# Fitting a minibinder to the helical face of an MT1864/Rv1816-like domain

Nonpolar side chains gain from leaving water, while charged ones resist burial without a partner. A binder had to accommodate both on the C-terminal domain of an MT1864/Rv1816-like HTH-type transcriptional regulator from Actinomycetes, where a largely helical site mixed leucines, isoleucines and aromatic rings with arginines and glutamates. Nothing was assayed: all structures and effects on binding were predicted by a model.

Target sequence: MSGWIFASPIAPPNRRPGSVRHQAALRIEQVLFDLTVELWRTQPFAVHDLAHLPTSLREQLTAYSAAIDGRLPAETAHIFLSCWSRLYGLLCMEILHQLDFAYTDLEPVFEECLRDLAVALGIDDTAA

Starting binder, 94 residues: MKEEKREILVGFYLSFLREVFRVLKIFLRFIFDIDNFDDEDIFLDKIDDDDDDDDSGSDYKEKIIAEFFDFIAKKIRRMYKRVMDKFKKFVEKQ

Predicted starting complex, target first:
Amino acid sequence: MSGWIFASPIAPPNRRPGSVRHQAALRIEQVLFDLTVELWRTQPFAVHDLAHLPTSLREQLTAYSAAIDGRLPAETAHIFLSCWSRLYGLLCMEILHQLDFAYTDLEPVFEECLRDLAVALGIDDTAA
Amino acid sequence: MKEEKREILVGFYLSFLREVFRVLKIFLRFIFDIDNFDDEDIFLDKIDDDDDDDDSGSDYKEKIIAEFFDFIAKKIRRMYKRVMDKFKKFVEKQ
């Protein structure tokens, strides 16, 4: 139950420090987070309110946003966390052959996740 | 307009995500294949809880995997620097 995959730069130094593998993973996640913040900073888009979310999810996202000093608003963070979770989950399941019962090619599924992100960021997705 | 600017910058971001996950897939598949290929004999031989390994077999595997992680992190950081440069140049031009 590590938050390493989702680039949580505000987590306190964890209790398992020092492994080269872990530190490298944190650097990868930090890079993704930094670019995400830069995109939001330079091109803020209209965010949908959090009223559509269950209370627990809204409270968790609000706490996360506060923990990163508001660098991403809670609804913005939700959009990116959802996308990153789907992409990484699909990647892991593909590598572990856990989706072979339904899929022989997951590239369209990855692209669908990217398209969903573009739509959430206010981009018209009719361009093929 | 601002919508066109957003579309271009989001495009840079999506292209970066696509490349990062392509790199991660190749890398993690490689790591999974290495672990899976050796595991039948090594897992049967190694009892993790009672001994710290004698640091010979486990150390080599872990060191190799750690070096791959470090290599991939550096590669992804270089990709990030390129995309960030595109961001900055595009924003400056506006």
């Amino acid at each position: 139950m590590s938050g390493w995959i989702f680039a949580s730069p505000i987590a306190p130094p964890n209790r398992r420090p020092g492994s080269v593998r872990h530190q490298a993973a944190l650097r990868i996640e930090q890079v993704l987070f930094d670019l995400t913040v830069e995109l939001w900073r330079t091109q803020p888009f209209a965010v949908h309110d959090l009223a559509h979310l269950p209370t627990s999810l809204r409270e968790q996202l609000t706490a996360y946003s506060a923990a990163i000093d508001g660098r991403l608003p809670a609804e913005t963070a939700h959009i990116f966390l959802s996308c990153w979770s789907r992409l990484y989950g699909l990647l892991c399941m593909e590598i572990l052959h856990q989706l072979d019962f339904a899929y022989t090619d997951l590239e369209p599924v990855f692209e669908e996740c990217l398209r969903d992100l573009a739509v959430a960021l206010g981009i018209d997705d009719t361009a093929a | 307009m601002k919508e066109e600017k957003r579309e271009i910058l989001v495009g840079f971001y999506l292209s970066f995500l696509r490349e990062v996950f392509r790199v991660l897939k190749i890398f993690l598949r490689f790591i999974f294949d290495i672990d899976n290929f050796d595991d039948e004999d090594i897992f049967l031989d190694k009892i993790d809880d009672d001994d710290d390994d004698d640091d010979s077999g486990s150390d080599y595997k872990e060191k190799i995997i750690a070096e791959f992680f470090d290599f991939i992190a550096k590669k992804i950081r270089r990709m990030y620097k390129r995309v960030m440069d595109k961001f900055k140049k595009f924003v400056e031009k506006q």

The binder met the target with two helices. Each candidate was made from, and compared with, the best design so far, called the parent sequence.

## 1. L14T/R29H

Relative to the parent sequence, L14T/R29H was likely very detrimental to binding. Binder L14 had rested against target L117 and A118, whereas the shorter, more polar threonine only grazed L114 and L117. Binder H29 lay against target I95 but gave up arginine's salt bridge to E94. The binder shifted, and the effects of the two changes could not be separated.

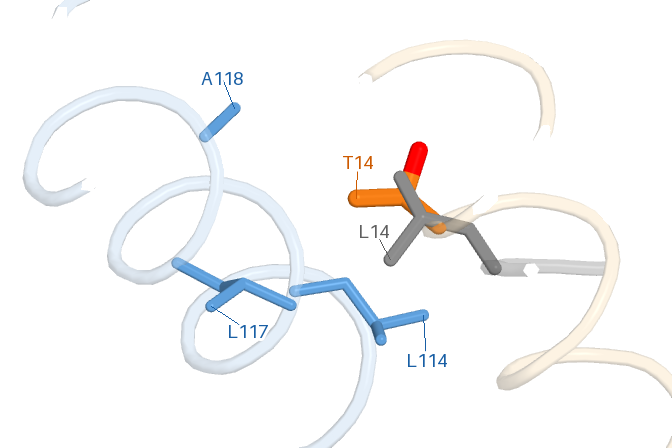
L14T beside target L114, L117 and A118, with the old side chain gray, the new one orange and target residues blue. Throughout, dashed lines are the polar contacts of just the one model drawn; the discussion ignores those that don't recur across predictions.

## 2. R6K/F32R

With R6K/F32R, the binder was likely on par with the parent sequence. Binder K6 left target F45 but hydrogen-bonded to the G122 backbone. At binder position 32, arginine traded the ring's contact with target L96 for hydrogen bonds to H97 and the I95 backbone. These may have offset the losses, which included the salt bridge from binder R29 to target E94.

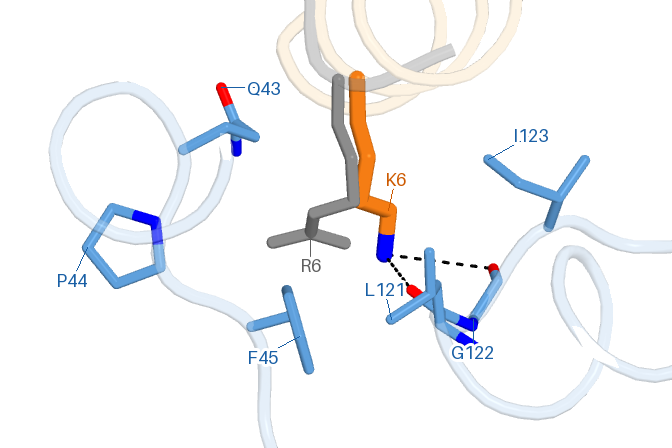
R6K near target Q43, F45, G122 and I123.

## 3. V10M/L28W/F87M

V10M/L28W/F87M likely disfavored complex formation. Binder M10 exchanged target L39 for F45, and binder M87 lost the ring's contacts with target L35 and E38. The bulky binder W28 left target L91 and reached R21, A24, A25 and Y88. The pose moved, suggesting that the larger side chains may have displaced the helices instead of filling space.

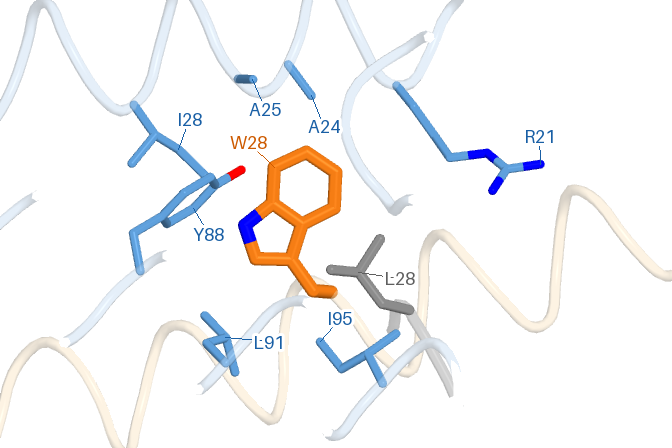
L28W among target R21, A24, A25, Y88, L91 and I95.

## 4. K25F/I65V

For K25F/I65V, the predicted verdict on binding was unfavorable. Binder K25 had combined contact with target L91 and salt bridges to E94 and E107. Phenylalanine kept the nonpolar contact but offered those carboxylates no counter-charge, a plausible cost. Binder V65 still touched target R21, as isoleucine had.

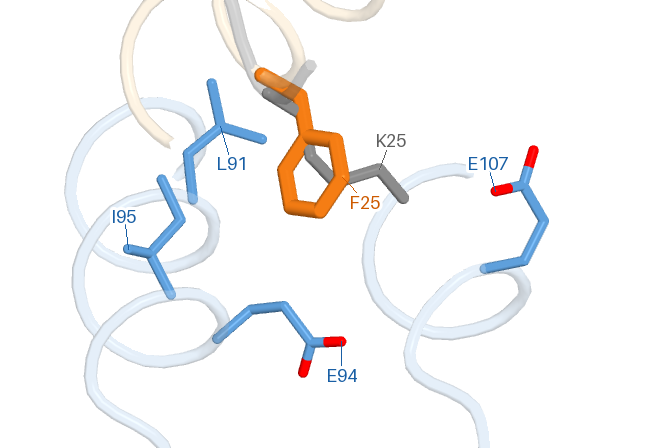
K25F near target L91, E94, I95 and E107.

## 5. Y13R/F87A

For Y13R/F87A, predicted binding was much lower. Binder Y13 had nestled among target L35, L39, F80 and L117 while hydrogen-bonding to T36 and W84. Arginine, poorly suited to such oily surroundings, instead met target Q43 and I123 in a different binding pose. Binder A87 retained none of phenylalanine's contacts, so both aromatic supports vanished together.

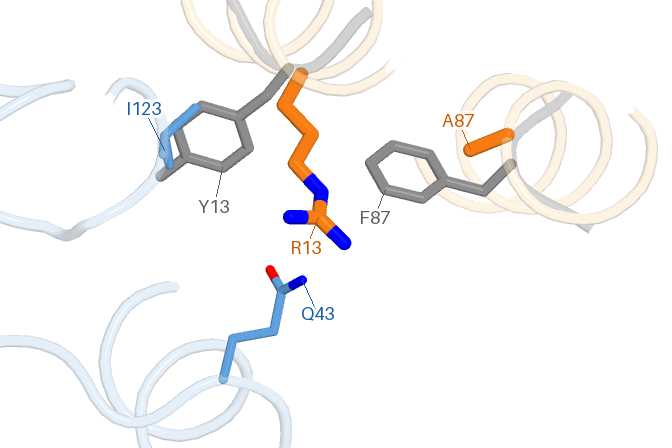
Y13R/F87A with target Q43 and I123, the old binder laid onto the new pose.

## 6. L14A/A73S

L14A/A73S was likely a major setback. Binder L14 had covered target L117 and A118, and binder A73 had touched target I28. The candidate could not be placed reliably, so its contacts were unknown. Both changes reduced nonpolar character, and the result echoed the earlier shortening of binder L14.

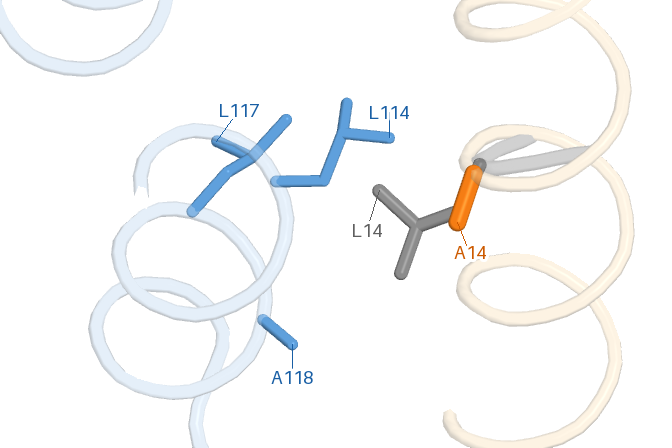
L14A near target L114, L117 and A118, the variant laid onto the earlier design's pose.

## 7. F27L/I31V/A73L

F27L/I31V/A73L was likely beneficial for binding, and became the parent sequence. Where alanine had met only target I28, binder L73 also lay along R27, whose hydrocarbon stem can pack against leucine. Binder L27 and V31, at positions previously without stable contact, just brushed the target. Binder D35 gained a salt bridge to target R21, while binder D70 lost one to target R27. The added packing was a reasonable explanation, although no change was tested alone.

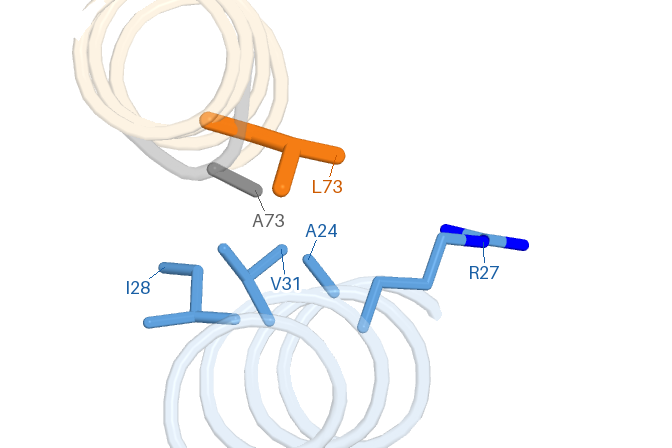
A73L beside target A24, R27, I28 and V31.

## 8. E7G/L17F/F87H

E7G/L17F/F87H likely made a far poorer binder than the parent sequence. Binder F17 reached target F80, C83, L87 and L117, while neighboring binder Y13 lost its contact with target F80 and its hydrogen bond to W84, suggesting crowding. Binder H87 hydrogen-bonded to target T42 but abandoned L35 and E38. Binder G7, a weak helix former, scarcely touched target I123.

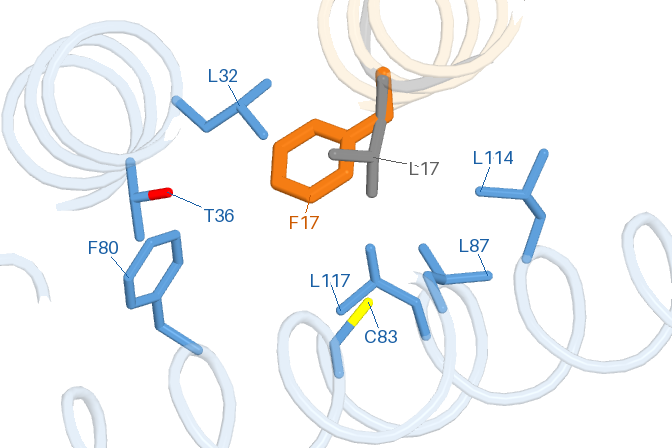
L17F among target L32, F80, C83, L87 and L117.

## 9. R6Q/F16L/R77L

R6Q/F16L/R77L likely worked against complex formation. Binder Q6 kept target I123, adding Q43 and a hydrogen bond to the L121 backbone. Binder position 77 remained marginal to the interface. The clearest loss was at binder position 16, where phenylalanine had spanned target L32 and L35 but leucine reached only L35.

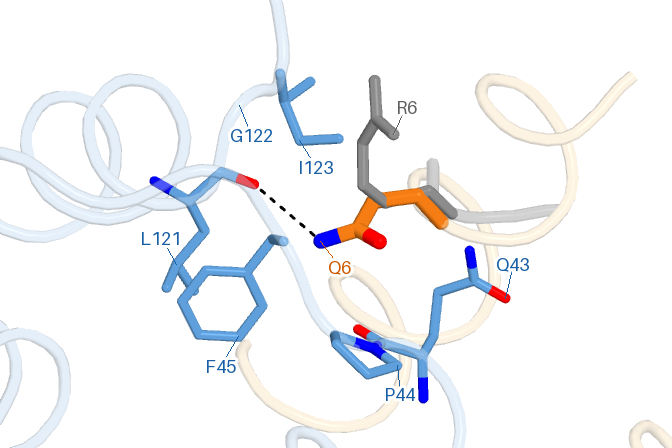
R6Q near target Q43, L121 and I123.

## 10. F21G/L28M

For F21G/L28M, the computed verdict was strongly unfavorable. Binder F21 had packed against target L87, Y88 and F110; glycine removed that bulk and may have loosened the helix. Binder M28 kept leucine's partners and added target I28 and C92, but the pose shifted and binder Y13 lost its hydrogen bond to target W84.

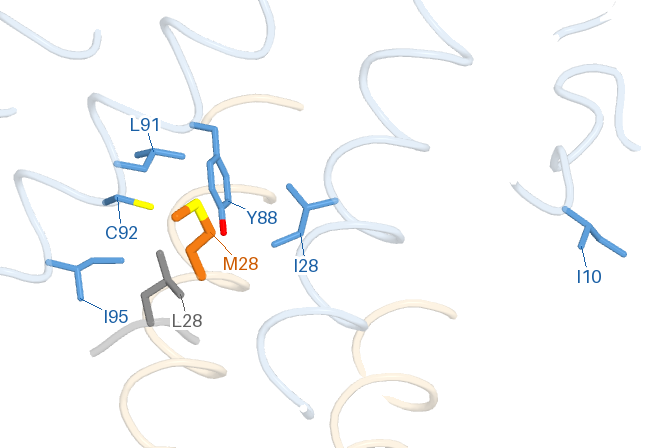
L28M among target I28, Y88, L91, C92 and I95.

## 11. F21I/L28M/I47N

For F21I/L28M/I47N, predicted binding held steady. Binder I21 kept target L87 and F110 and exchanged Y88 for L114. Binder M28 traded target I95 for C92, and binder loop position 47 stayed clear of the target. The comparison implicated glycine in the preceding result. The bond from binder Y13 to target W84 disappeared here too, so its loss was not necessarily costly.

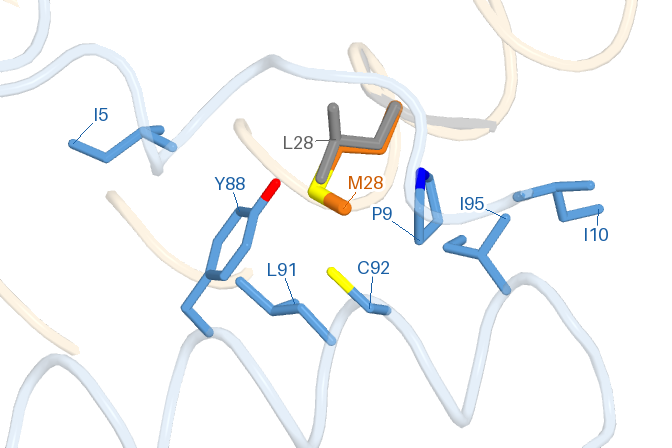
L28M beside target Y88, L91, C92 and I95.

## 12. A66L/V83T

A66L/V83T was likely an improvement, and was carried forward as the parent sequence. Binder A66 had touched only target V20, while leucine extended to R21 as well. Binder T83, similar in shape to valine, stayed against target L35. Broader coverage by leucine was the more apparent explanation, but the pair was never separated.

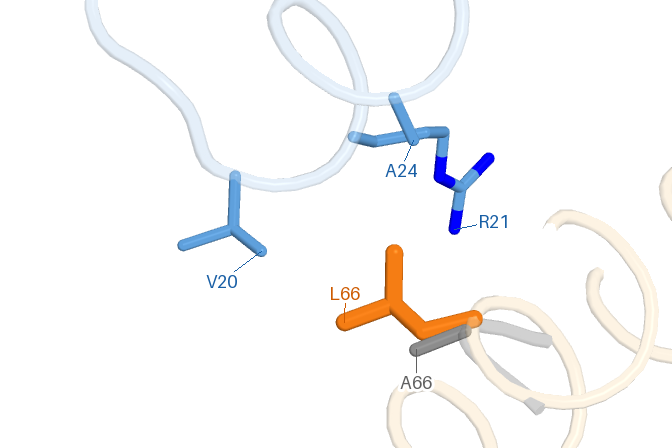
A66L beside target V20, R21 and A24.

## 13. L28M/M84V

L28M/M84V was likely neutral for binding relative to the parent sequence. Binder M28 retained target Y88 and L91 and added I10 and C92. Binder V84 only skimmed target L35 and E38, which methionine had packed against. Either both changes mattered little or their effects canceled.

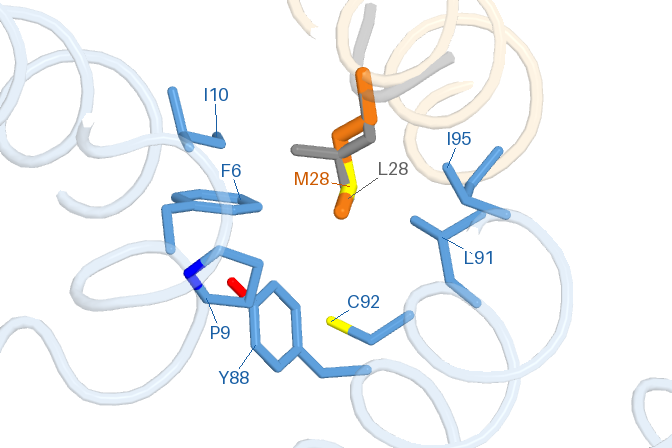
L28M near target I10, Y88, L91 and C92.

## 14. L28M/E62L/F69K

With L28M/E62L/F69K, the binder was likely much poorer than the parent sequence. Binder F69 had covered target R21, A24, A25 and I28, whereas lysine touched only V20 and A24. Binder L62 forfeited glutamate's salt bridge to target R21. Binder M28 kept target Y88 and L91 and had been tolerated before, which pointed toward the other changes.

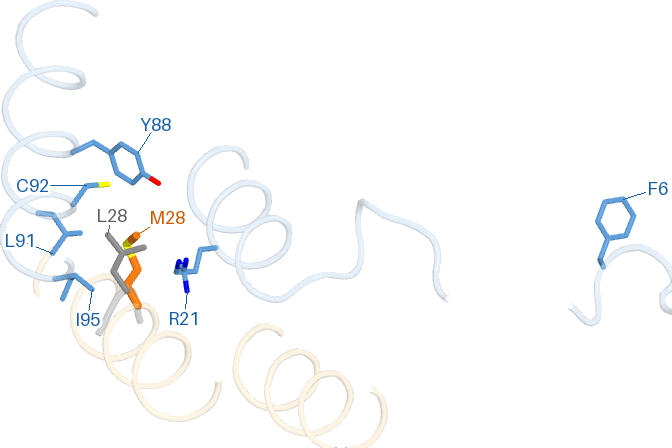
L28M near target R21, Y88, L91 and I95.

## 15. D33K/F69K

D33K/F69K likely disfavored complex formation strongly. Binder position 33 had no lasting target contact before or after, while binder K69 kept only target A24. The common factor with the preceding candidate was F69K, which removed a broad nonpolar face and brought positive charge near target R21. It was the probable cause, though an indirect effect of D33K remained possible.

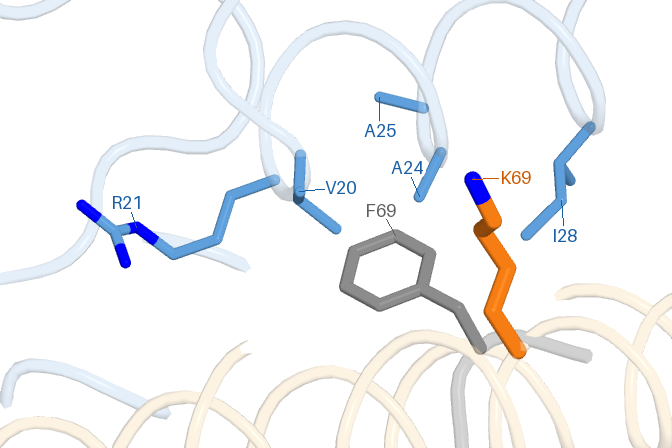
F69K beside target V20, R21, A24, A25 and I28.

## 16. R6M/D35S

The predicted verdict on R6M/D35S was neutral. Binder M6 kept target Q43 and I123, and gained F45 in place of arginine's hydrogen bond to the G122 backbone. Binder S35 lost aspartate's salt bridge to target R21. Neither polar interaction appeared essential, perhaps because surface polar groups can be satisfied by water.

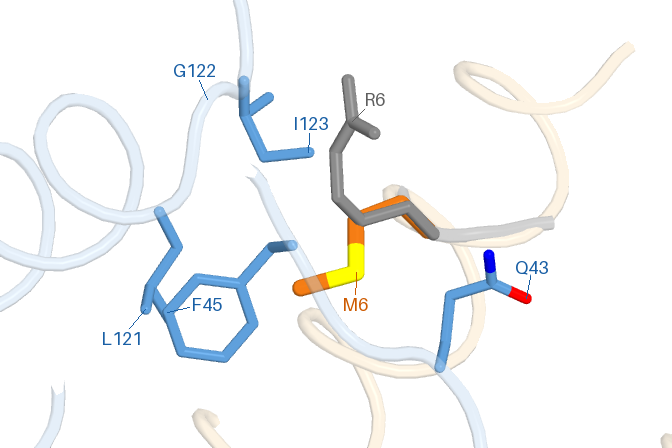
R6M near target Q43, F45, G122 and I123.

## What the predictions favored

The best design was candidate 12, combining F27L/I31V/A73L with A66L/V83T. It was predicted to bind better than the starting design, through a confidently modelled interface.

Final binder: MKEEKREILVGFYLSFLREVFRVLKILLRFVFDIDNFDDEDIFLDKIDDDDDDDDSGSDYKEKIILEFFDFILKKIRRMYKRTMDKFKKFVEKQ

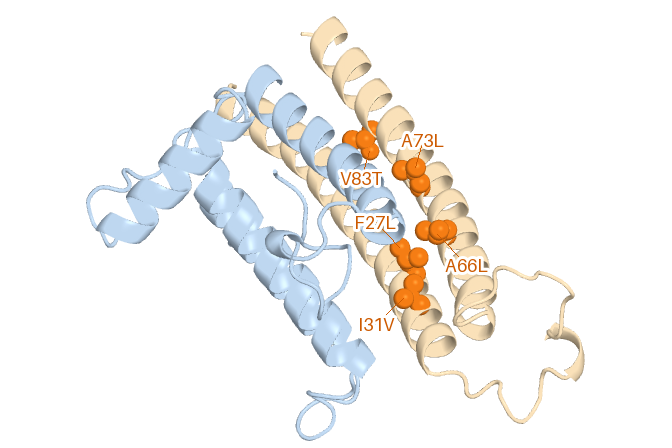
The final complex, with the target pale blue, the binder pale orange and side chains that differ from the start as orange spheres.

Because changes came in groups, preferences at single positions remained inferences. On the binder's first helix, the predictions favored Y13 in the pocket around target T36, F80 and W84, leucines at 14 and 17 against target L117 and L114, and F16 across target L32 and L35. Binder position 21 suited a substantial hydrophobe, phenylalanine or isoleucine, position 28 suited leucine or methionine, and position 25 suited lysine beside target E94. Binder position 6 accepted several long side chains.

On the second helix, they favored binder F69 flanked by leucines at 66 and 73, covering the target from V20 to I28, and binder F87 against target L35 and L39.

The substitutions to avoid, judging by the computed results, were small residues at binder positions 14 and 21, positive charge at 13 or 69, loss of phenylalanine at 87, and possibly larger rings at 17 and 28.